Designing a minibinder against a viral nucleoside diphosphate kinase-like protein

The surface this binder covers has two neighboring parts. One is the target's N-terminal helix, rich in leucine and phenylalanine, with the loop that follows it. The other is a helix near the C-terminus, where hydrophobic side chains lie beside glutamates. The target is a viral nucleoside diphosphate kinase-like domain-containing protein, and the binder is a mostly helical chain of 74 residues.

Target sequence: MNLQEFLKESLGKKCDWIFTVIKPGFLNRAEDIIKLFEQYGWEVMQTRPKRLTLAEAKKLYAVHKKEDFYDALCDYMSSGESLAIKFRKPNCTDVFREADAIKDLVRKKWGESDMRNVLHSSDSFVHMEEESPIYF

Starting binder: GLDEWLTADQVLFVAQRLRDRAREVGSPEGLAAFRAAREEIKKAKRYTIRRALQLLEPIWSAVMRAARELARRQ

Predicted complex (target, then binder):
Amino acid sequence: MNLQEFLKESLGKKCDWIFTVIKPGFLNRAEDIIKLFEQYGWEVMQTRPKRLTLAEAKKLYAVHKKEDFYDALCDYMSSGESLAIKFRKPNCTDVFREADAIKDLVRKKWGESDMRNVLHSSDSFVHMEEESPIYF
Amino acid sequence: GLDEWLTADQVLFVAQRLRDRAREVGSPEGLAAFRAAREEIKKAKRYTIRRALQLLEPIWSAVMRAARELARRQ
Repeated sequence: MNLQEFLKESLGKKCDWIFTVIKPGFLNRAEDIIKLFEQYGWEVMQTRPKRLTLAEAKKLYAVHKKEDFYDALCDYMSSGESLAIKFRKPNCTDVFREADAIKDLVRKKWGESDMRNVLHSSDSFVHMEEESPIYF
Repeated sequence: GLDEWLTADQVLFVAQRLRDRAREVGSPEGLAAFRAAREEIKKAKRYTIRRALQLLEPIWSAVMRAARELARRQ
């Protein structure tokens, strides 16, 4: 097998997992959130509770660095314990879009504000590669 | 087949598979090459297949060297 064949084979595969974070203040919803993901065919791969440092929160939300809400968001995300969860769904067409749809349902059910909106999910593989090592 | 253009996500996914192979065969050079490629992959949103192969080649070469060395010990 050469590199070009490896590339073609690899592109026939799809990412089958998503990185999510239950935000501070919402860990009591973990069971409900997990059940909702399971209802849509996802399974829990790994969990990691952690209180982020401010530096880690800034890294997690680096894509929002230029936004007016960035400093407040990073302060919030380092203000208490959060819970990272890796979910897996075999043969999922687009893990980012499907998880985003569930995130929207979660936010509609339990969201308190634009900032205290329960759940983060990665929006692309590039961002997930940067985000997941903060907890895992 | 493959589209003429690949997204950065697609290229990074392939690079990550090579990183996993580097771990399996014990290639520190492969891991270092992966980290360098990851930084380059962040610089554009899309890549031609030719450019993607150029970005992946250093990881591939390191992994293949380590795999050959492992096989030679058998």

The binder's first helix spans both parts: V14, R17 and L18 meet the target's N-terminal helix, D9, L12, Q16 and R19 meet the C-terminal one, and F13 lies between. The binder's third helix covers the area around target L3. All structures and binding effects described here are computed predictions, not laboratory measurements. Each design is made from and compared with the baseline, the best design up to that point.

1. What happens with L2M, in the binder's opening loop? The mutation is predicted to be harmless, but brings no advantage. Leucine has no consistent partner, whereas methionine reaches target K8 and L11. An added contact from a presumably mobile chain end may be worth little, and the starting design remains the baseline.

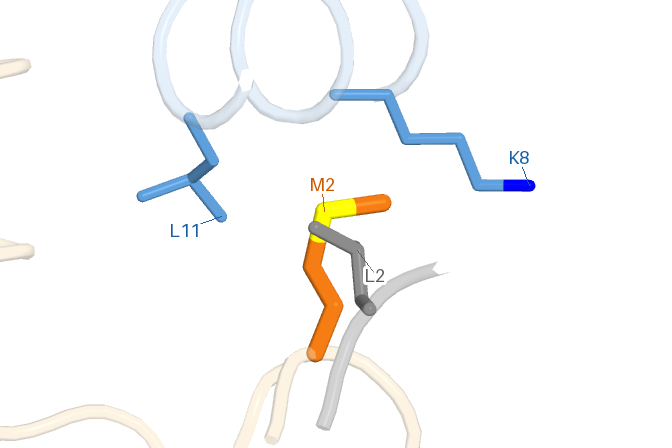
L2M is shown with the old side chain in gray, the new one in orange, and target K8 and L11 in blue. In every panel, a dashed line is a polar contact in that particular model; the discussion ignores those that don't recur across predictions.

2. How does the binder fare with Q16M in its first helix and R38K in its second? It is a far better predicted binder. Q16 rests on target F125 and hydrogen-bonds to E129; methionine gives up that bond and lies against both residues. K38 also reaches target E129, where arginine had no stable contact, while binder V14 loses target L11. Nonpolar cover for the ring and the glutamate's carbon stem may be worth more than an exposed hydrogen bond, though neither mutation can be credited alone. Both enter the baseline.

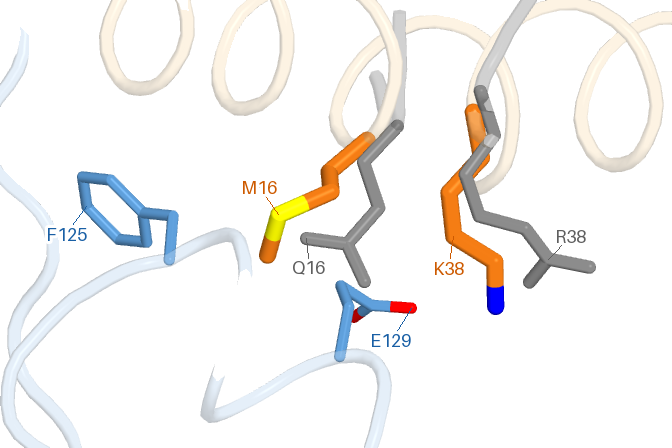
Q16M and R38K are shown with target F125 and E129.

3. What does V14Q do in the first helix? The calculation strongly disfavors it. Valine nestles against target F6, L7 and S10, and with glutamine the binder can no longer be placed reliably. A longer, polar side chain probably suits this largely hydrophobic spot poorly, so valine stays.

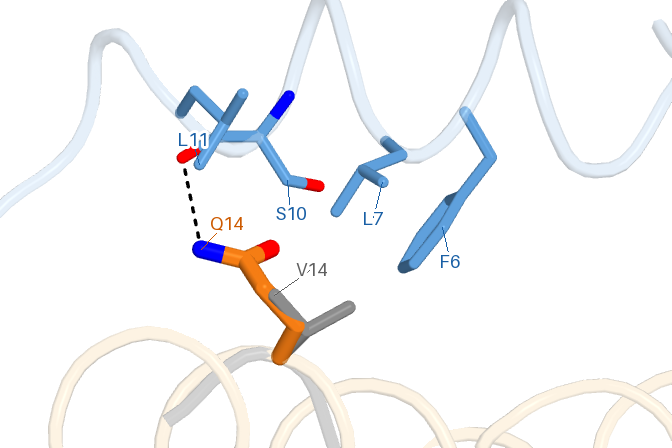
V14Q is shown with target F6, L7, S10 and L11.

4. Does L6I, in the binder's short strand, make a difference? The modelled interaction gets much weaker. Leucine touches target L7 and L11, but isoleucine keeps only L11, and binder I49 now meets L7. Because the two side chains are isomers, shape is the likely cause: branching next to the backbone changes where the carbons can reach. L6 is retained.

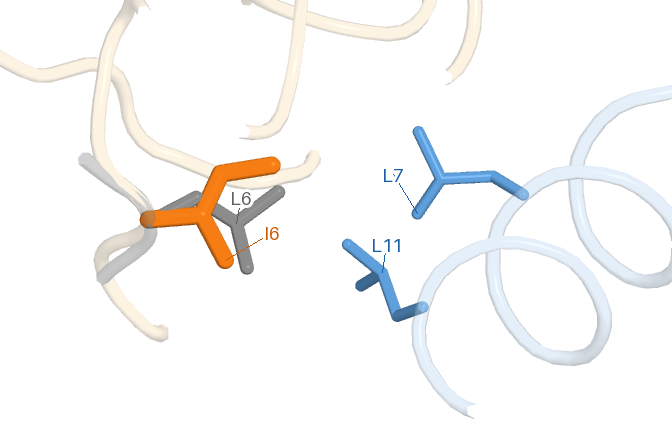
L6I appears beside target L7 and L11.

5. What about Q10V, in the first helix? This design comes out far behind in the prediction and is dropped. Either side chain only grazes target L11, so the direct contacts explain little. Binder F13 does lose target C15, which might reflect a shift caused by valine, a poorer helix former than glutamine.

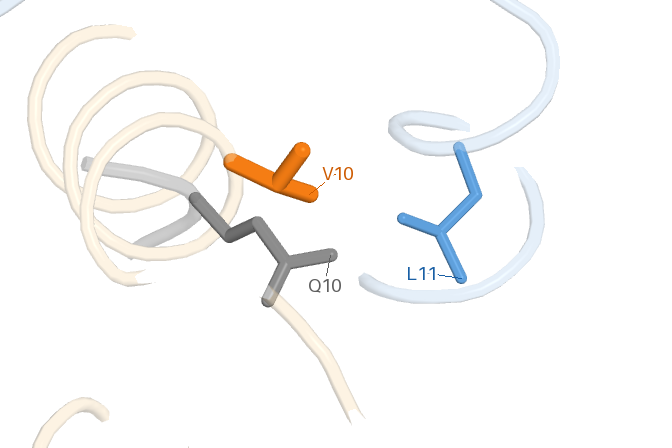
Q10V is drawn with target L11.

6. How does the first helix take V14Y? The result is a much poorer predicted binder. Valine's fit against target F6, L7 and S10 gives way to a complex too uncertain to interpret. Tyrosine, like glutamine, is larger and more polar than valine, suggesting a site suited to something compact and nonpolar. The baseline keeps V14.

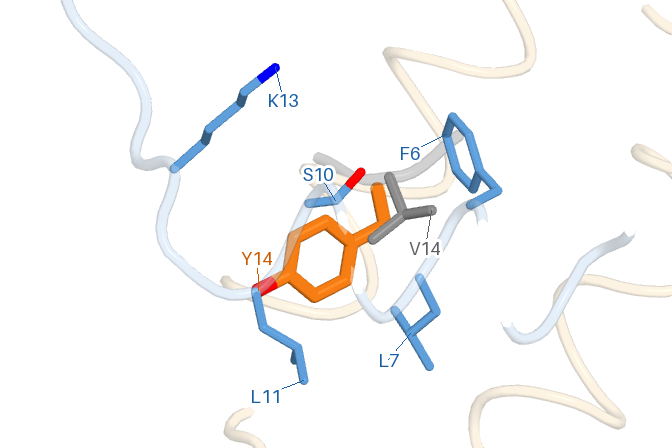
V14Y is shown among target F6, L7, S10, L11 and K13.

7. What follows from R17K, in the same helix? The mutation is predicted to be very harmful. Arginine lies along target F6, S10 and K13 and hydrogen-bonds to S10. Lysine keeps only F6, although binder V14 regains target L11. Arginine's reach and broad guanidinium group apparently outweigh the cost of sitting near the positive charge of target K13, and R17 stays.

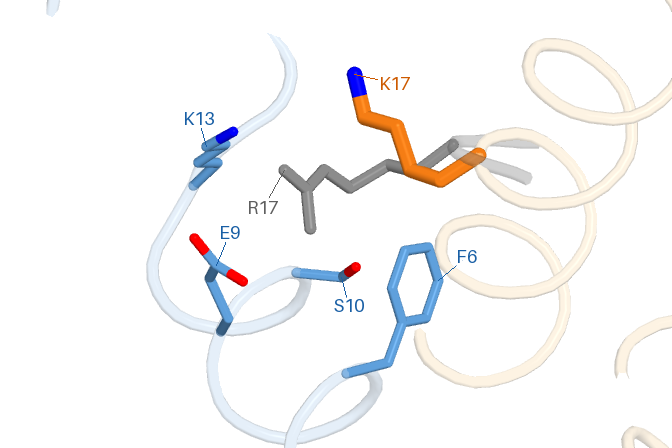
R17K appears with target F6, E9, S10 and K13.

8. Where does W60Y, in the third helix, leave the design? It comes out about level in the prediction. Tryptophan covers target M1, N2, L3 and F6. Tyrosine keeps N2 and L3, loses F6, and hydrogen-bonds to the backbone of M1. The new bond may offset the smaller ring, but with no clear gain the baseline is unchanged.

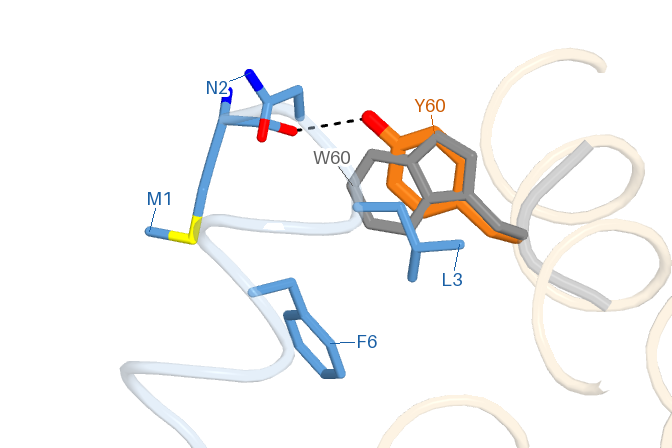
W60Y is shown with target M1, N2, L3 and F6.

9. What if L2E in the opening loop is paired with A52M in the third helix? The pair is heavily disfavored by the calculation. Position 2 loses its faint touch on target Q4. M52 settles against target L7, which alanine only brushed, and binder V14 gains target L11, but binder L6 and L56 lose target L7 and L3, respectively. Methionine may crowd its neighbors, or the new charge may be unwelcome; the effects cannot be separated. Neither mutation is kept.

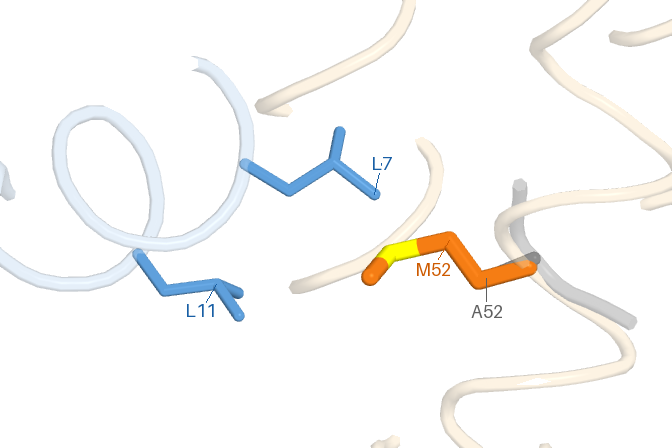
A52M is drawn with target L7 and L11.

10. What comes of K45E, a charge reversal in the loop after the second helix? The modelled interaction gets stronger, and E45 joins the baseline. Neither residue has a lasting contact with the target, but binder K38 gains a hydrogen bond to the backbone of target E129. The effect seems indirect, perhaps through the balance of charges within the binder, and the contacts do not establish its cause.

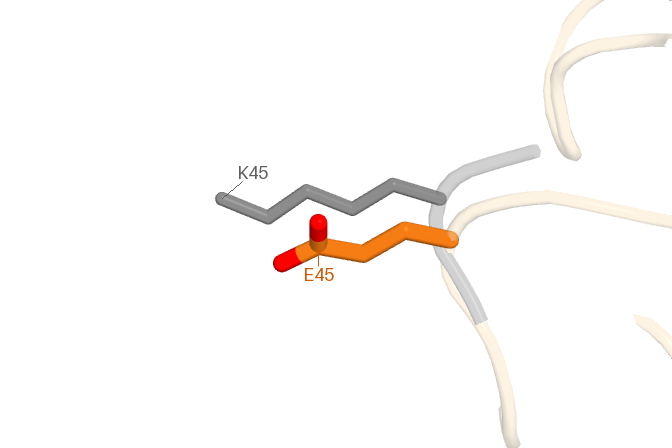
K45E is shown with no target residue near enough to draw.

11. How do A8V and F13L act together in the first helix? They make a far poorer predicted binder and are discarded. Position 8 loses a marginal contact with target V126. F13 spans target K13, K14, C15 and F125, whereas leucine reaches only F125. Binder D9 loses target S124 and its hydrogen bond to the F125 backbone, and binder R17 loses its bond to target S10. New contacts from binder V14 to target L11 and from binder R21 to target F6 do not compensate. The missing ring is a plausible cause, though A8V may contribute.

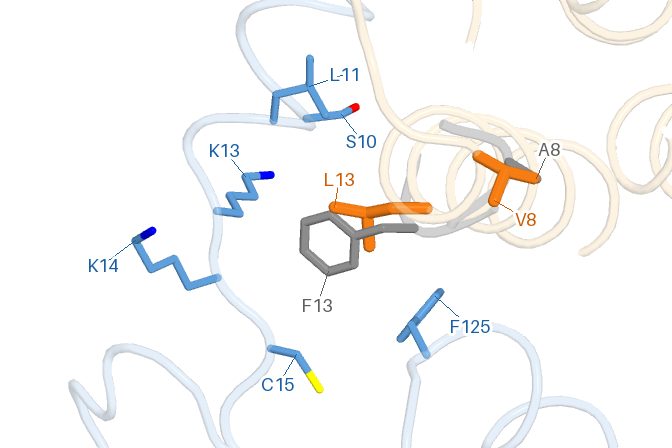
F13L and A8V appear with target residues including K13, K14, C15 and F125.

12. What is the effect of L2D in the opening loop with P28E in the second helix? The design falls far behind in the prediction, and the baseline stands. Neither new side chain engages the target, and the light touch on target Q4 disappears. Binder K38 loses its hydrogen bond to target E129, while binder R17 gains a salt bridge to target E9 but nears the like charge of K13. These shifts hardly explain so large a drop. Both designs with an acidic position 2 fare badly, but each carries another mutation.

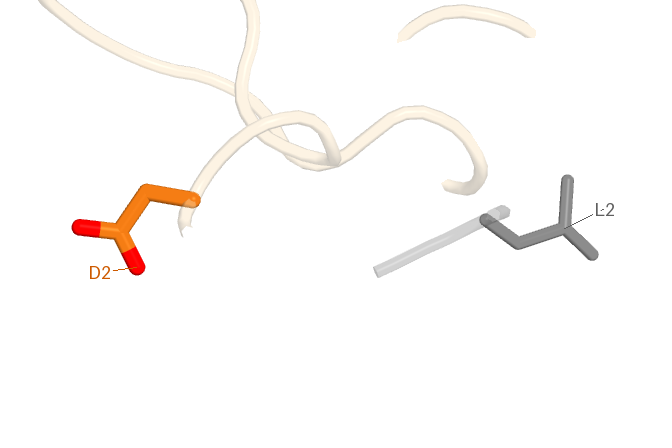
L2D is shown with the old binder laid onto the new pose and no target residue near enough to draw.

13. How does the design respond to L6V in the strand and L53M in the third helix? The modelled interaction becomes much weaker, so both leucines stay. Valine, like isoleucine earlier, holds target L11 but loses L7, which binder I49 picks up. L53 lies across target L3, Q4 and L7, while methionine keeps only Q4. Binder D9 also loses its hydrogen bonds to the target backbone, and R17 again sits near target E9 and K13. Thinner hydrophobic cover probably matters, although the share due to L53M is unknown.

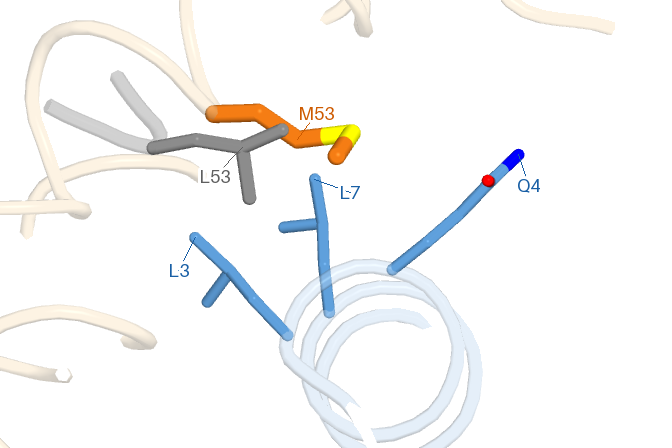
L53M is shown with target L3, Q4 and L7.

14. What does F13V do by itself? It is predicted to be very harmful and is not kept. Valine retains target F125 but loses the loop residues K13, K14 and C15. Binder D9 shifts toward target V126, losing S124 and its hydrogen bond to F125, while binder V14 gains target L11. The resemblance to the F13L design suggests that the aromatic ring both bridges the two parts of the surface and helps keep D9 in place.

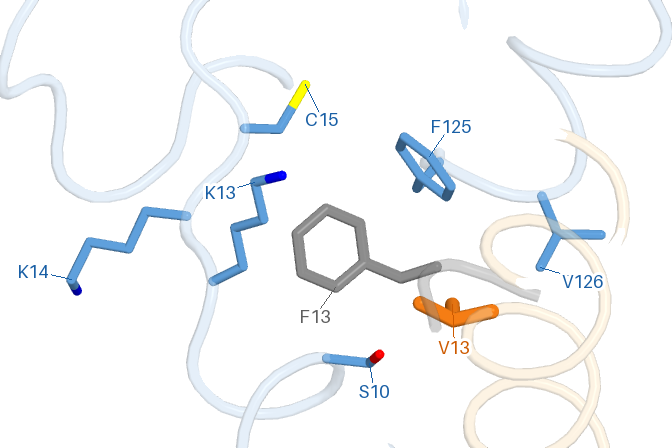
F13V appears with target S10, K13, K14, C15, F125 and V126.

15. And F34H, in the second helix? The calculation disfavors it by a wide margin, so F34 remains. Phenylalanine only skims target E129, and histidine makes no regular contact. Yet binder M16 and K38 both lose E129, with K38 forming a salt bridge to target E130 instead; binder R17 also gains one to target E9. The hydrophobic ring may support the side chains around it in a way the more polar histidine cannot.

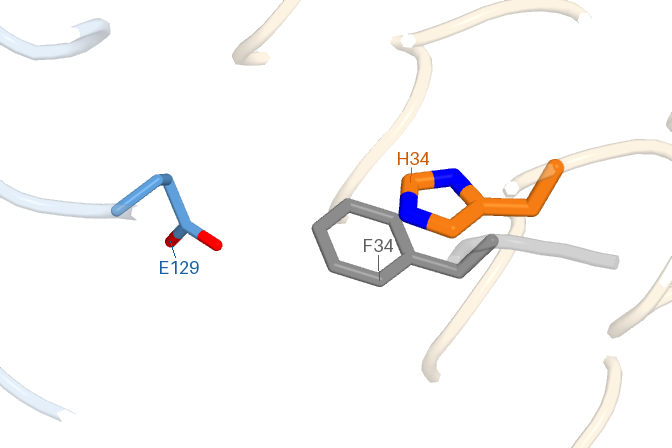
F34H is drawn with target E129.

16. What happens with L12M, in the first helix? This design comes out ahead in the prediction and becomes the baseline. Methionine touches the same target residues as leucine: F125, V126 and E129. Binder F34 now rests against target E129, while binder K42 loses target V126. The flexible, unbranched side chain may let this patch settle more closely.

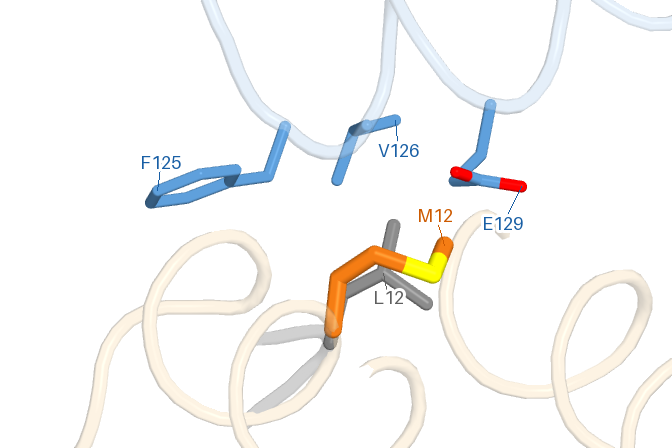
L12M is shown with target F125, V126 and E129.

The best design overall carries L12M, Q16M, R38K and K45E. It is a far better predicted binder than the start, and its interface is modelled with confidence.

Final binder: GLDEWLTADQVMFVAMRLRDRAREVGSPEGLAAFRAAKEEIKKAERYTIRRALQLLEPIWSAVMRAARELARRQ

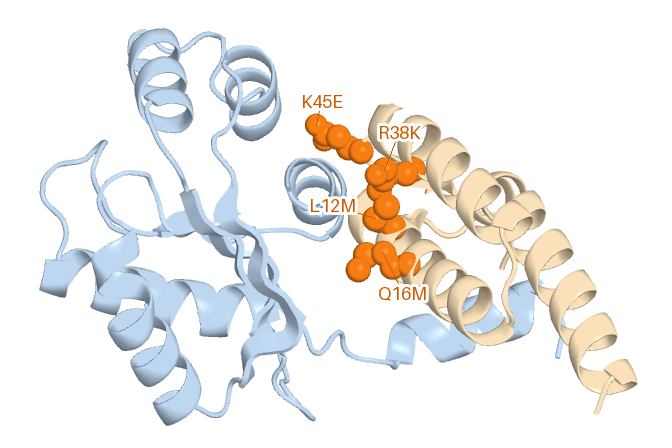
The whole final complex is shown with the target in pale blue, the binder in pale orange, and side chains that differ from the start as orange spheres.

What, then, does this target want from a binder? Along its N-terminal helix, the predictions favor closely fitted hydrophobic side chains: leucine at binder position 6, compact valine at 14 and, on less direct evidence, leucine at 53. They favor arginine over lysine at 17 and glutamine over valine at 10, while position 60 accepts tryptophan or tyrosine. In the middle, they favor phenylalanine at 13, linking the target's loop to its F125.

Around target F125, V126 and E129, the predictions favor methionine at binder position 12, methionine at 16 together with lysine at 38, and a supporting phenylalanine at 34, with the hydrogen bonds from binder D9 to the target backbone intact. Away from the interface, they prefer glutamate to lysine at 45.

The calculations argue against larger, polar residues at binder position 14, branching next to the backbone at 6, smaller aliphatic residues at 13, histidine at 34 and, tentatively, acidic residues at 2. Extra salt bridges appear in several strongly disfavored designs, so the predictions favor preserving the hydrophobic fit and backbone hydrogen bonds over trading them for charge pairs.